Biochemist: The target is a lipid/polyisoprenoid-binding YceI-like domain-containing protein from Vibrionaceae.

Target sequence: MKRMFVLIGFIVSFGAYAKDDYKIIPSISSLNFATVKNQYIIETASIIPTKGLLNQDGTFSITLPISTIKTGISIRDERLKTLFFEESKFPKVVVTGKVDFGTISNEPKLISLPVDVKIYGKVNTVTFPVVVMSSDDYILVSSYNQSVIGTSDFGIPSENLIKLAATVGGINISDRAPISFTLAFSKL

Starting minibinder sequence: SPFPLLDAIDKKMPEDPPGALAVVQRILKQLDAGSGPDVDQYTESERRILRVNLEDNEEELQRKL

In silico complex, binder last:
């Protein structure tokens, strides 16, 4: 009886989820971007990583659903999701890559991190300067600067930007956005 | 790219959703079995990332079909 329960407990805690792996903490993680209208009007937005896994070998995957985009104005959120990102076809941003886990310690460190970003169904490699730091149970990752991403690099049609602009009287809207983020992970 | 399999599936999903679903389901079966030609090259950690992304892809494809 005791040996069977230990075996069952071992199978349950066998946890293909492996000790020393990390999961994102959505409530204290965000990616922030901004749009520029008429060359001087800045409108900020956020998107939330709701799923994220960082393995002990340094491989990772992070999912940011388009549904989590917030600008603070509900009609602006809806237009961005439906007209620009086409959420019904492309519901999520996915980031994958590999970090050298040996570079992550309790001392903050600036690293150059190449990642594969999927937006609008298209994958491009982007390199972010990030500050990384760990504690016993946590990893914190912060963007070092405001890296600029061009949405046309992901094949988003210029027509989508024109449709978005039409909702605000056809004013110019930048096709490039500064990106910043804070990501927190907890040990599994 | 550390997951060229995921990149190929992502490209296929908008072009051929039923075909993409069949590929995703075939690979998930190999992961369940612990071996297969599409998964044998991956470590346990890499297989966990594959599974999470493939399950998300399956859910998305099933919602559309």
């Amino acid at each position: 009886m005791k040996r069977m329960f230990v075996l069952i407990g071992f199978i349950v805690s066998f946890g293909a989820y492996a000790k020393d792996d990390y999961k994102i903490i959505p409530s204290i993680s965000s990616l922030n971007f901004a749009t520029v209208k008429n060359q001087y009007i800045i409108e900020t937005a956020s998107i939330i990583p709701t799923k994220g896994l960082l393995n002990q070998d340094g491989t990772f995957s992070i999912t940011l659903p388009i549904s989590t985009i917030k600008t603070g104005i509900s009609i602006r959120d809806e237009r961005l999701k439906t007209l620009f990102f086409e959420e019904s076809k492309f519901p999520k941003v996915v980031v994958t890559g590999k970090v050298d886990f040996g570079t992550i310690s309790n001392e903050p460190k600036l690293i150059s991190l190449p990642v594969d970003v999927k937006i609008y169904g298209k994958v491009n490699t982007v390199t972010f300067p990030v500050v990384v730091m760990s504690s016993d149970d946590y990893i914190l990752v912060s963007s070092y600067n405001q890296s600029v991403i061009g949405t046309s690099d992901f094949g988003i049609p210029s027509e989508n930007l024109i449709k978005l602009a039409a909702t605000v009287g056809g004013i110019n809207i930048s096709d490039r956005a500064p990106i910043s983020f804070t990501l927190a992970f907890s040990k599994l | 790219s550390p997951f060229p399999l995921l990149d190929a599936i992502d490209k296929k999903m908008p072009e051929d959703p039923p075909g993409a679903l069949a590929v995703v389901q075939r690979i998930l079966k190999q992961l369940d079995a612990g071996s297969g030609p599409d998964v044998d090259q991956y470590t346990e950690s890499e297989r966990r990332i594959l599974r999470v992304n493939l399950e998300d892809n399956e859910e998305e494809l099933q919602r559309k079909l």

Structural biologist: The structures and changes in binding we discuss are all predicted, not measured.

Biochemist: In the first trial, should I expect the binder edit Asp7Thr to leave binding intact, or change it?

Structural biologist: Expect a change for the better. The starting design has no reliable pose, whereas this variant docks with Thr7, in helix 1, grazing target Val123. That faint contact hardly explains the gain. The variant becomes the baseline, the design we edit and compare against.

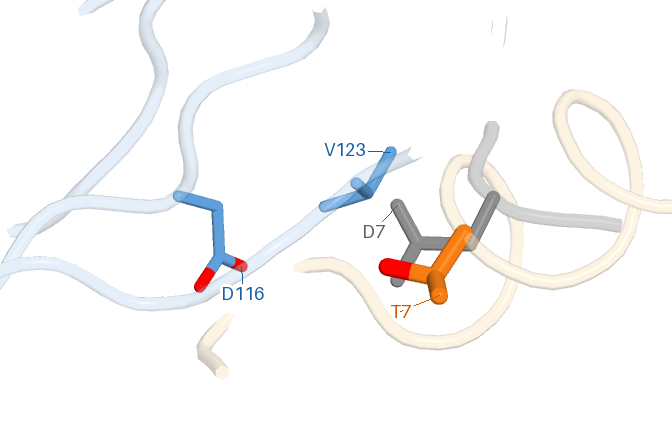
Asp7Thr near target Asp116 and Val123, with the old side chain gray, the new one orange and target residues blue. These views use one predicted model apiece and draw its polar contacts as dashes; the text goes by what most predictions agree on, which may be fewer bonds.

Biochemist: For Glu44Gln, which way does binding move, if at all?

Structural biologist: Predicted binding stays about level. Glu44, in helix 3, only brushes target Tyr17, and glutamine makes no lasting contact, so little seems to be at stake. The baseline stands.

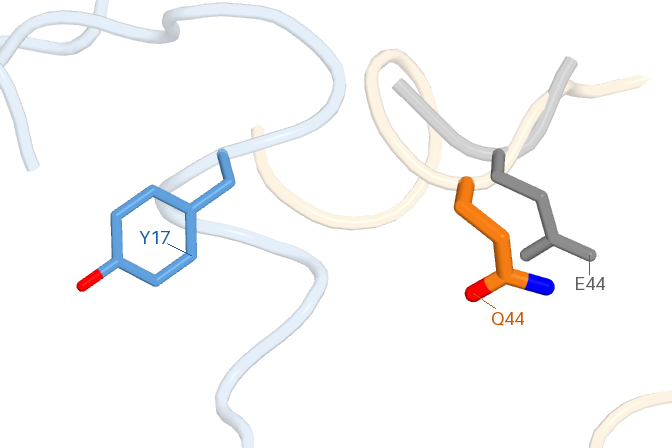
Glu44Gln with target Tyr17.

Biochemist: Is the variant with Pro2Met and Phe3Val predicted to be the better binder?

Structural biologist: No, predicted far worse. In the binder's N-terminal loop, Pro2 rests against target Gly97 and Phe3 against target Thr59. With both replaced, no dependable pose emerges. This trial cannot divide the blame, and neither edit is kept.

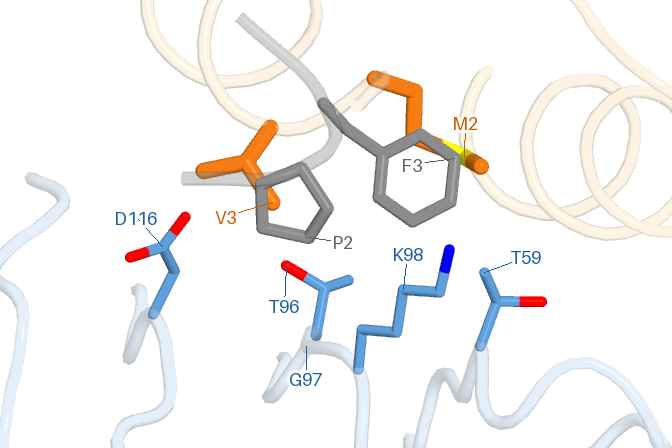
Pro2Met and Phe3Val laid onto the baseline pose, near target Thr59 and Gly97.

Biochemist: Should I expect Phe3Ile alone to change binding?

Structural biologist: Yes, expect it to be much worse. Without the ring against target Thr59, the binder cannot be placed reliably. Isoleucine is also hydrophobic, so size or shape probably matters. Phe3 stays.

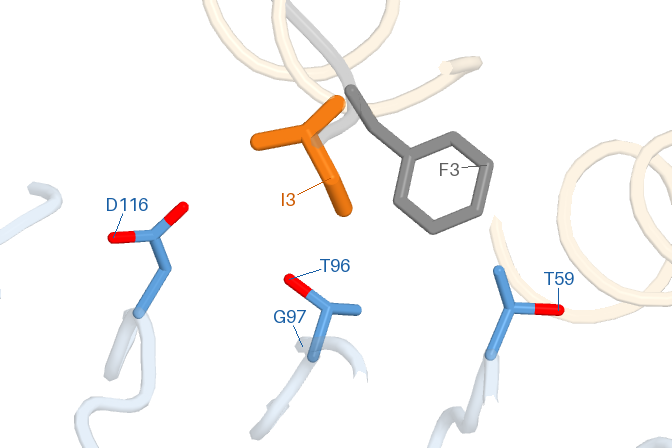
Phe3Ile with target Thr59, Thr96 and Gly97.

Biochemist: What is the direction of any change with Glu44Pro?

Structural biologist: Essentially none is predicted. The light touch on target Tyr17 disappears again. Proline often disrupts helices, but this position appears to tolerate it. The baseline keeps Glu44.

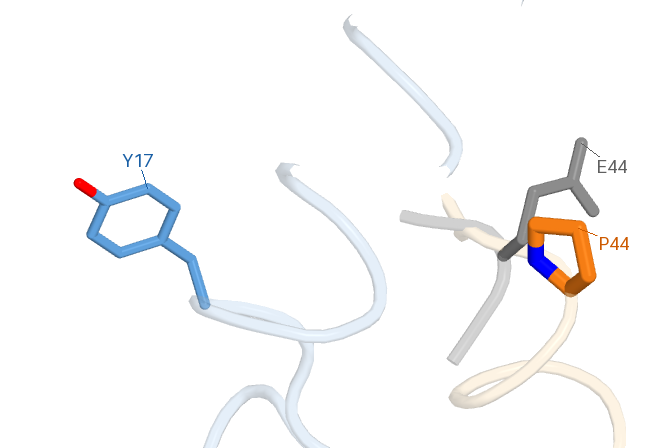
Glu44Pro with target Tyr17.

Biochemist: Is Phe3Leu predicted to bind better?

Structural biologist: No, predicted far worse, and it is dropped. A pose with Phe3 against target Thr59 again gives way to an uncertain one. Leucine lacks the beta branching of valine and isoleucine yet also fails, suggesting that the aromatic ring itself matters.

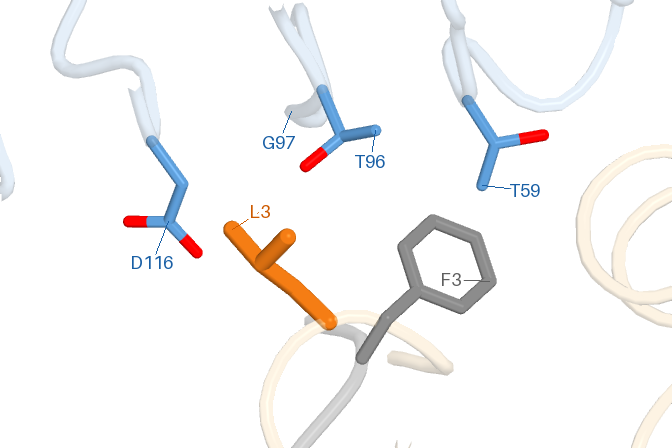
Phe3Leu laid onto the baseline pose, near target Thr59 and Thr96.

Biochemist: Would Glu46Leu leave binding intact, or change it?

Structural biologist: The prediction changes greatly for the worse. Glu46, in helix 3, lies near target Asp57, so removing its negative charge might seem helpful. Yet the leucine variant has no convincing pose. The contacts don't explain this, and Glu46 remains.

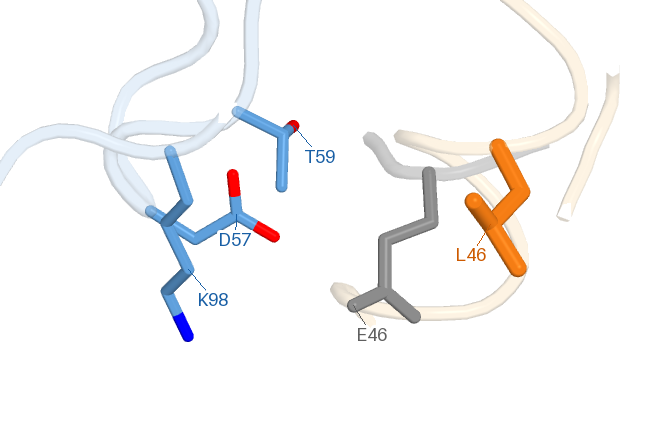
Glu46Leu with target Asp57, Thr59 and Lys98.

Biochemist: Which way, if any, does binding go with Arg48Lys and Val52Phe together?

Structural biologist: Upward: predicted binding improves, and both helix 3 edits are kept. Lys48 preserves arginine's salt bridge to target Asp21 and adds packing against target Asn55. Where Val52 only skimmed target Leu53, Phe52 lies across the target's strand residues Lys51, Gly52, Leu53 and Ser61. Glycine has no side chain, which plausibly leaves room for the ring.

The pose also shifts. Binder Asp56 gains a salt bridge and Asn57 a hydrogen bond to target Lys92, while binder Glu59 pairs with target Lys51. Binder Ser1 loses its hydrogen bond to target Asp116, Pro2 leaves target Gly97, and Glu46 moves away from target Asp57. Neither edit can take sole credit.

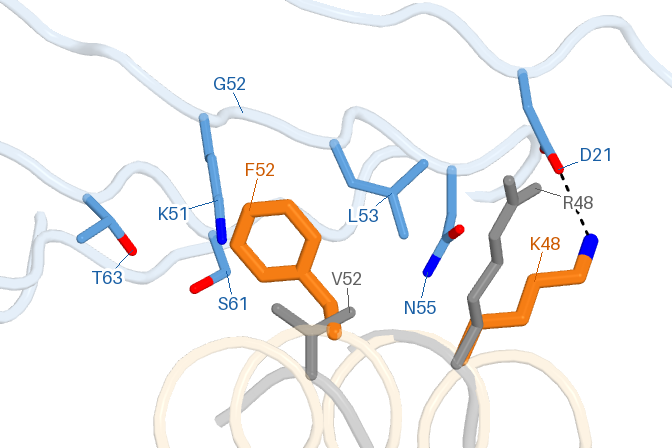
Arg48Lys and Val52Phe with target Asp21, Lys51, Gly52, Leu53, Asn55 and Ser61.

Biochemist: Is Phe52Arg predicted to beat that baseline?

Structural biologist: No, predicted worse. Arginine only grazes target Gly52 and Leu53, the pose shifts, and binder Lys48 loses its packing on target Asn55. A flexible, charged chain seems a poor substitute for a flat ring here, so Phe52 stays.

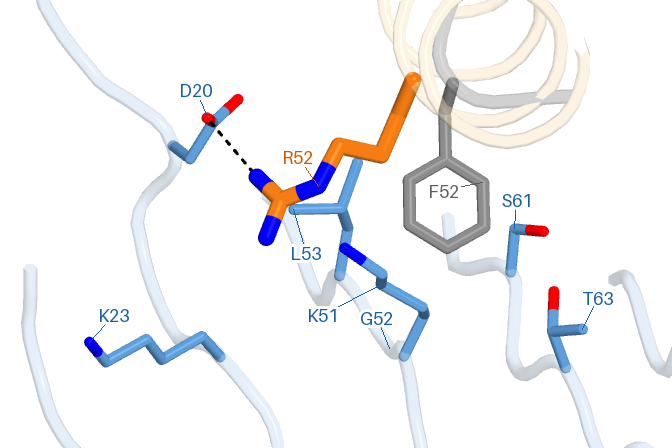
Phe52Arg with target Lys51, Gly52, Leu53 and Ser61.

Biochemist: Should I expect Thr7Asp with Lys64Arg to alter binding?

Structural biologist: Yes, expect an improvement, and both carry forward. Thr7 has no steady contact by now, while aspartate forms a salt bridge with target Lys118. In helix 3, Arg64 hydrogen-bonds to the backbone of target Ser88, a residue Lys64 only brushed. Binder Glu60 loses its salt bridge to target Lys92. This reverses the first edit, perhaps because the shifted pose suits aspartate, though the two contributions aren't separated.

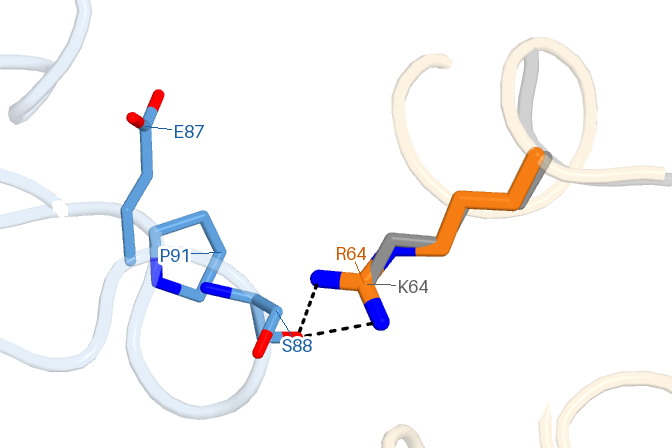
Lys64Arg with target Glu87, Ser88 and Pro91.

Biochemist: For Asp7Trp, what is the direction of any change?

Structural biologist: Steeply downward in the prediction. Tryptophan lies against target Val94, Thr96, Lys118 and Val123, and binder Phe3 gains contact with target Thr96. But the salt bridge to target Lys118 goes, as does binder Arg64's hydrogen bond. The extra packing apparently cannot compensate, so Asp7 stays.

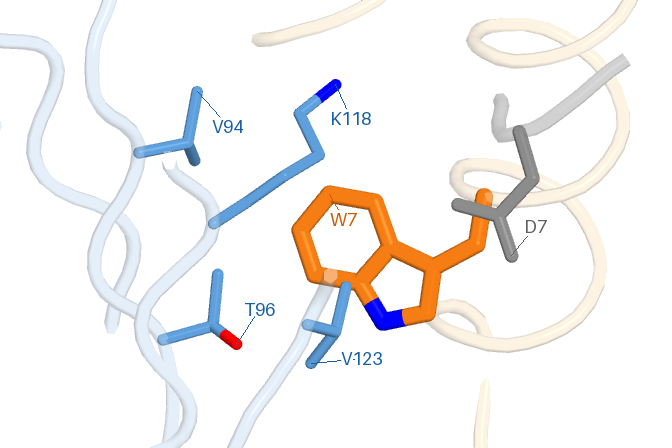
Asp7Trp with target Val94, Thr96, Lys118 and Val123.

Biochemist: Is Phe52Arg with Asn57Met predicted to be the better binder?

Structural biologist: No, predicted far worse, and both are discarded. They remove the ring covering target Gly52 and Leu53 and the amide bonded to target Lys92, leaving no reliable pose. Phe52Arg already hurt alone, and losing Asn57, also in helix 3, may compound that.

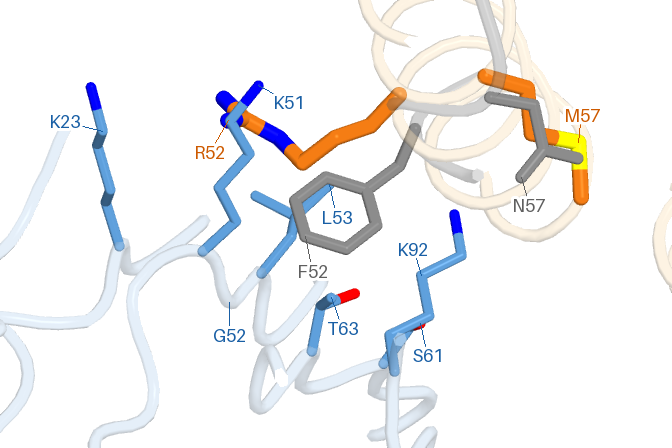
Phe52Arg and Asn57Met with target Gly52, Leu53, Ser61 and Lys92.

Biochemist: Would you expect Pro2Arg to leave binding as it is?

Structural biologist: I'd expect a change for the better, and it joins the baseline. Pro2 lightly touches target Asp116, while arginine brushes both that residue and target Lys98. A freer backbone or positive charge near the aspartate might help, but such faint contacts don't settle it.

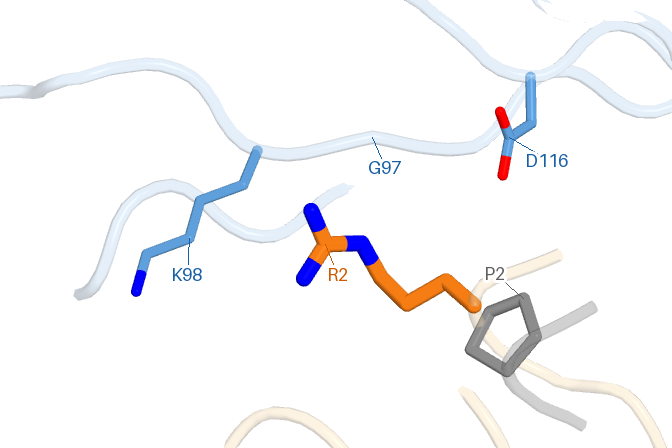
Pro2Arg with target Gly97, Lys98 and Asp116.

Biochemist: Does Asn57Arg move binding in either direction?

Structural biologist: Downward: predicted binding deteriorates sharply. The hydrogen bond to target Lys92 is lost, and arginine brings positive charge near target Lys118, probably causing repulsion. Binder Asp56 gains packing against target Lys92, but that doesn't rescue the variant. Asn57 stays.

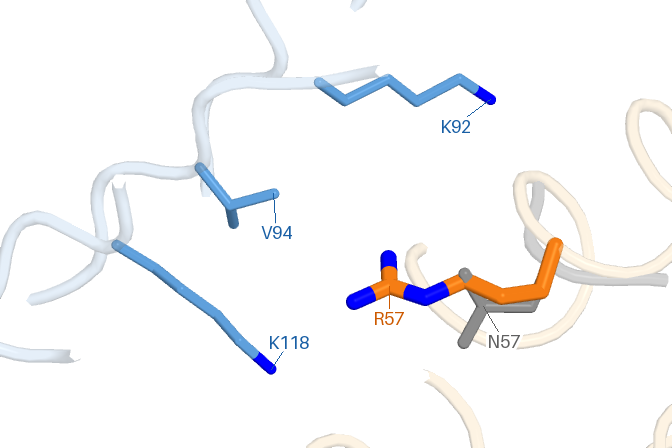
Asn57Arg with target Lys92, Val94 and Lys118.

Biochemist: Is Ser1Thr with Lys48Val predicted to bind better?

Structural biologist: No, predicted much worse, so neither is kept. At the binder's N-terminus, Ser1 skims target Asp116 and Val123, and threonine only the former. Val48 gives up the salt bridge to target Asp21 and scarcely reaches target Leu53 and Asn55. Binder Ser45 also loses its packing on target Asn55, and Arg64 its hydrogen bond. I suspect the salt bridge, though this trial doesn't isolate it.

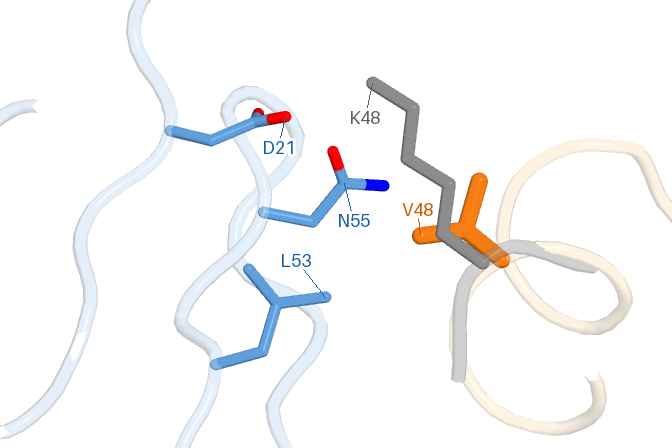
Lys48Val with target Asp21, Leu53 and Asn55.

Biochemist: Should I expect Glu59Arg to leave binding intact, or change it?

Structural biologist: Expect it to stay about intact. A salt bridge from helix 3 to target Lys51 becomes a meeting of like charges, surprisingly with little effect. That pair may contribute little. The baseline retains Glu59.

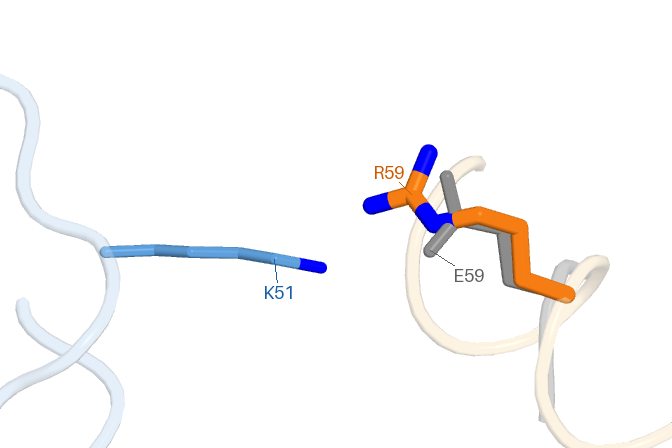
Glu59Arg with target Lys51.

Biochemist: For Pro14Val, which way does any change run?

Structural biologist: Upward: modelled binding improves, and the edit is kept. This helix 1 position trades packing on target Lys89 for target Phe90, a plausible hydrophobic partner for valine. Replacing proline may also steady the helix. Binder Arg64 loses its bond to target Ser88, so that bond appears dispensable.

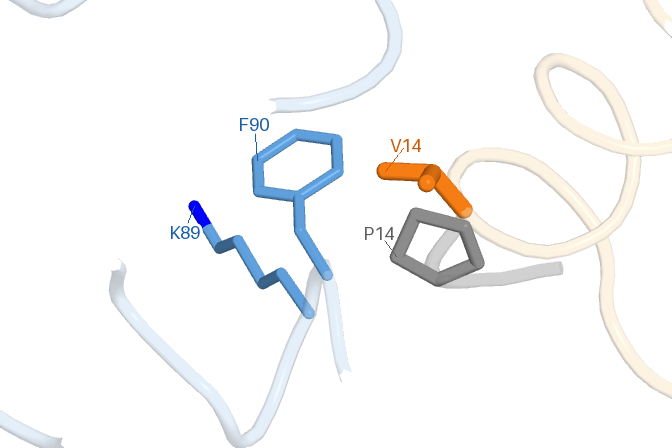
Pro14Val with target Lys89 and Phe90.

Biochemist: Is Lys48Leu predicted to be the better binder?

Structural biologist: No, predicted far worse, so Lys48 stays. Leucine still rests against target Asn55 but cannot form the salt bridge to target Asp21. Together with the valine result, this points to a need for positive charge here.

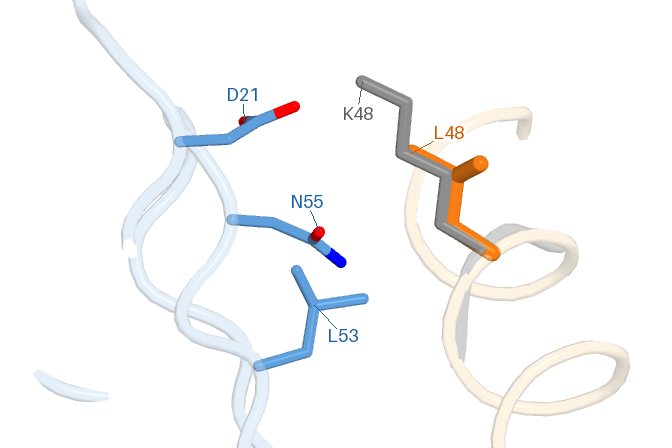
Lys48Leu with target Asp21, Leu53 and Asn55.

Biochemist: Which design comes out best overall?

Structural biologist: The one carrying Pro2Arg, Pro14Val, Arg48Lys, Val52Phe and Lys64Arg, with Asp7 restored. It is predicted to bind far better than the start, through a confidently modelled interface.

Its sequence: SRFPLLDAIDKKMVEDPPGALAVVQRILKQLDAGSGPDVDQYTESERKILRFNLEDNEEELQRRL

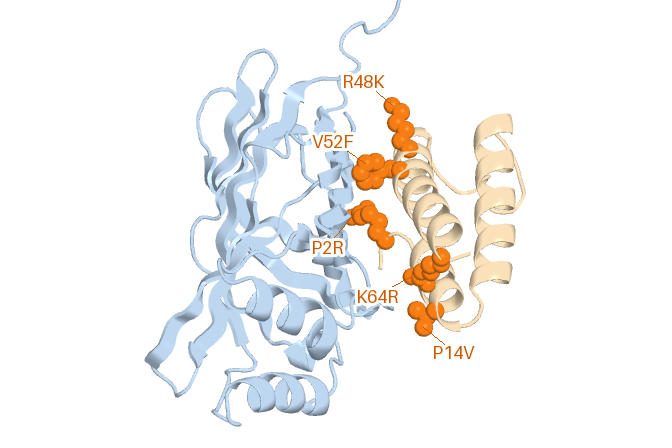
The final complex, with the target pale blue, the binder pale orange and side chains that differ from the start as orange spheres.

Biochemist: So what does this target want from a binder?

Structural biologist: The predictions favor a helix 3 with positive charge at 48 for target Asp21, an aromatic ring at 52 over target Gly52 and Leu53, and a neutral hydrogen-bonding side chain at 57 for target Lys92. Elsewhere on the binder, they favor Arg2, whose backbone ends up bonded to target Asp116; Phe3, now against target Thr96; Val14 against target Phe90; and, in this pose, an acid at 7 for target Lys118.

Binder Asp10 and Asp56 also pair with target lysines, Ile49 packs against the strands, and Ser45 and Asn53 supply hydrogen bonds, though no trial tests them. Binder positions 44 and 59 look tolerant.

The predictions argue against aliphatic replacements at binder positions 3 and 48, leucine at 46, tryptophan at 7, and arginine at 52 or 57.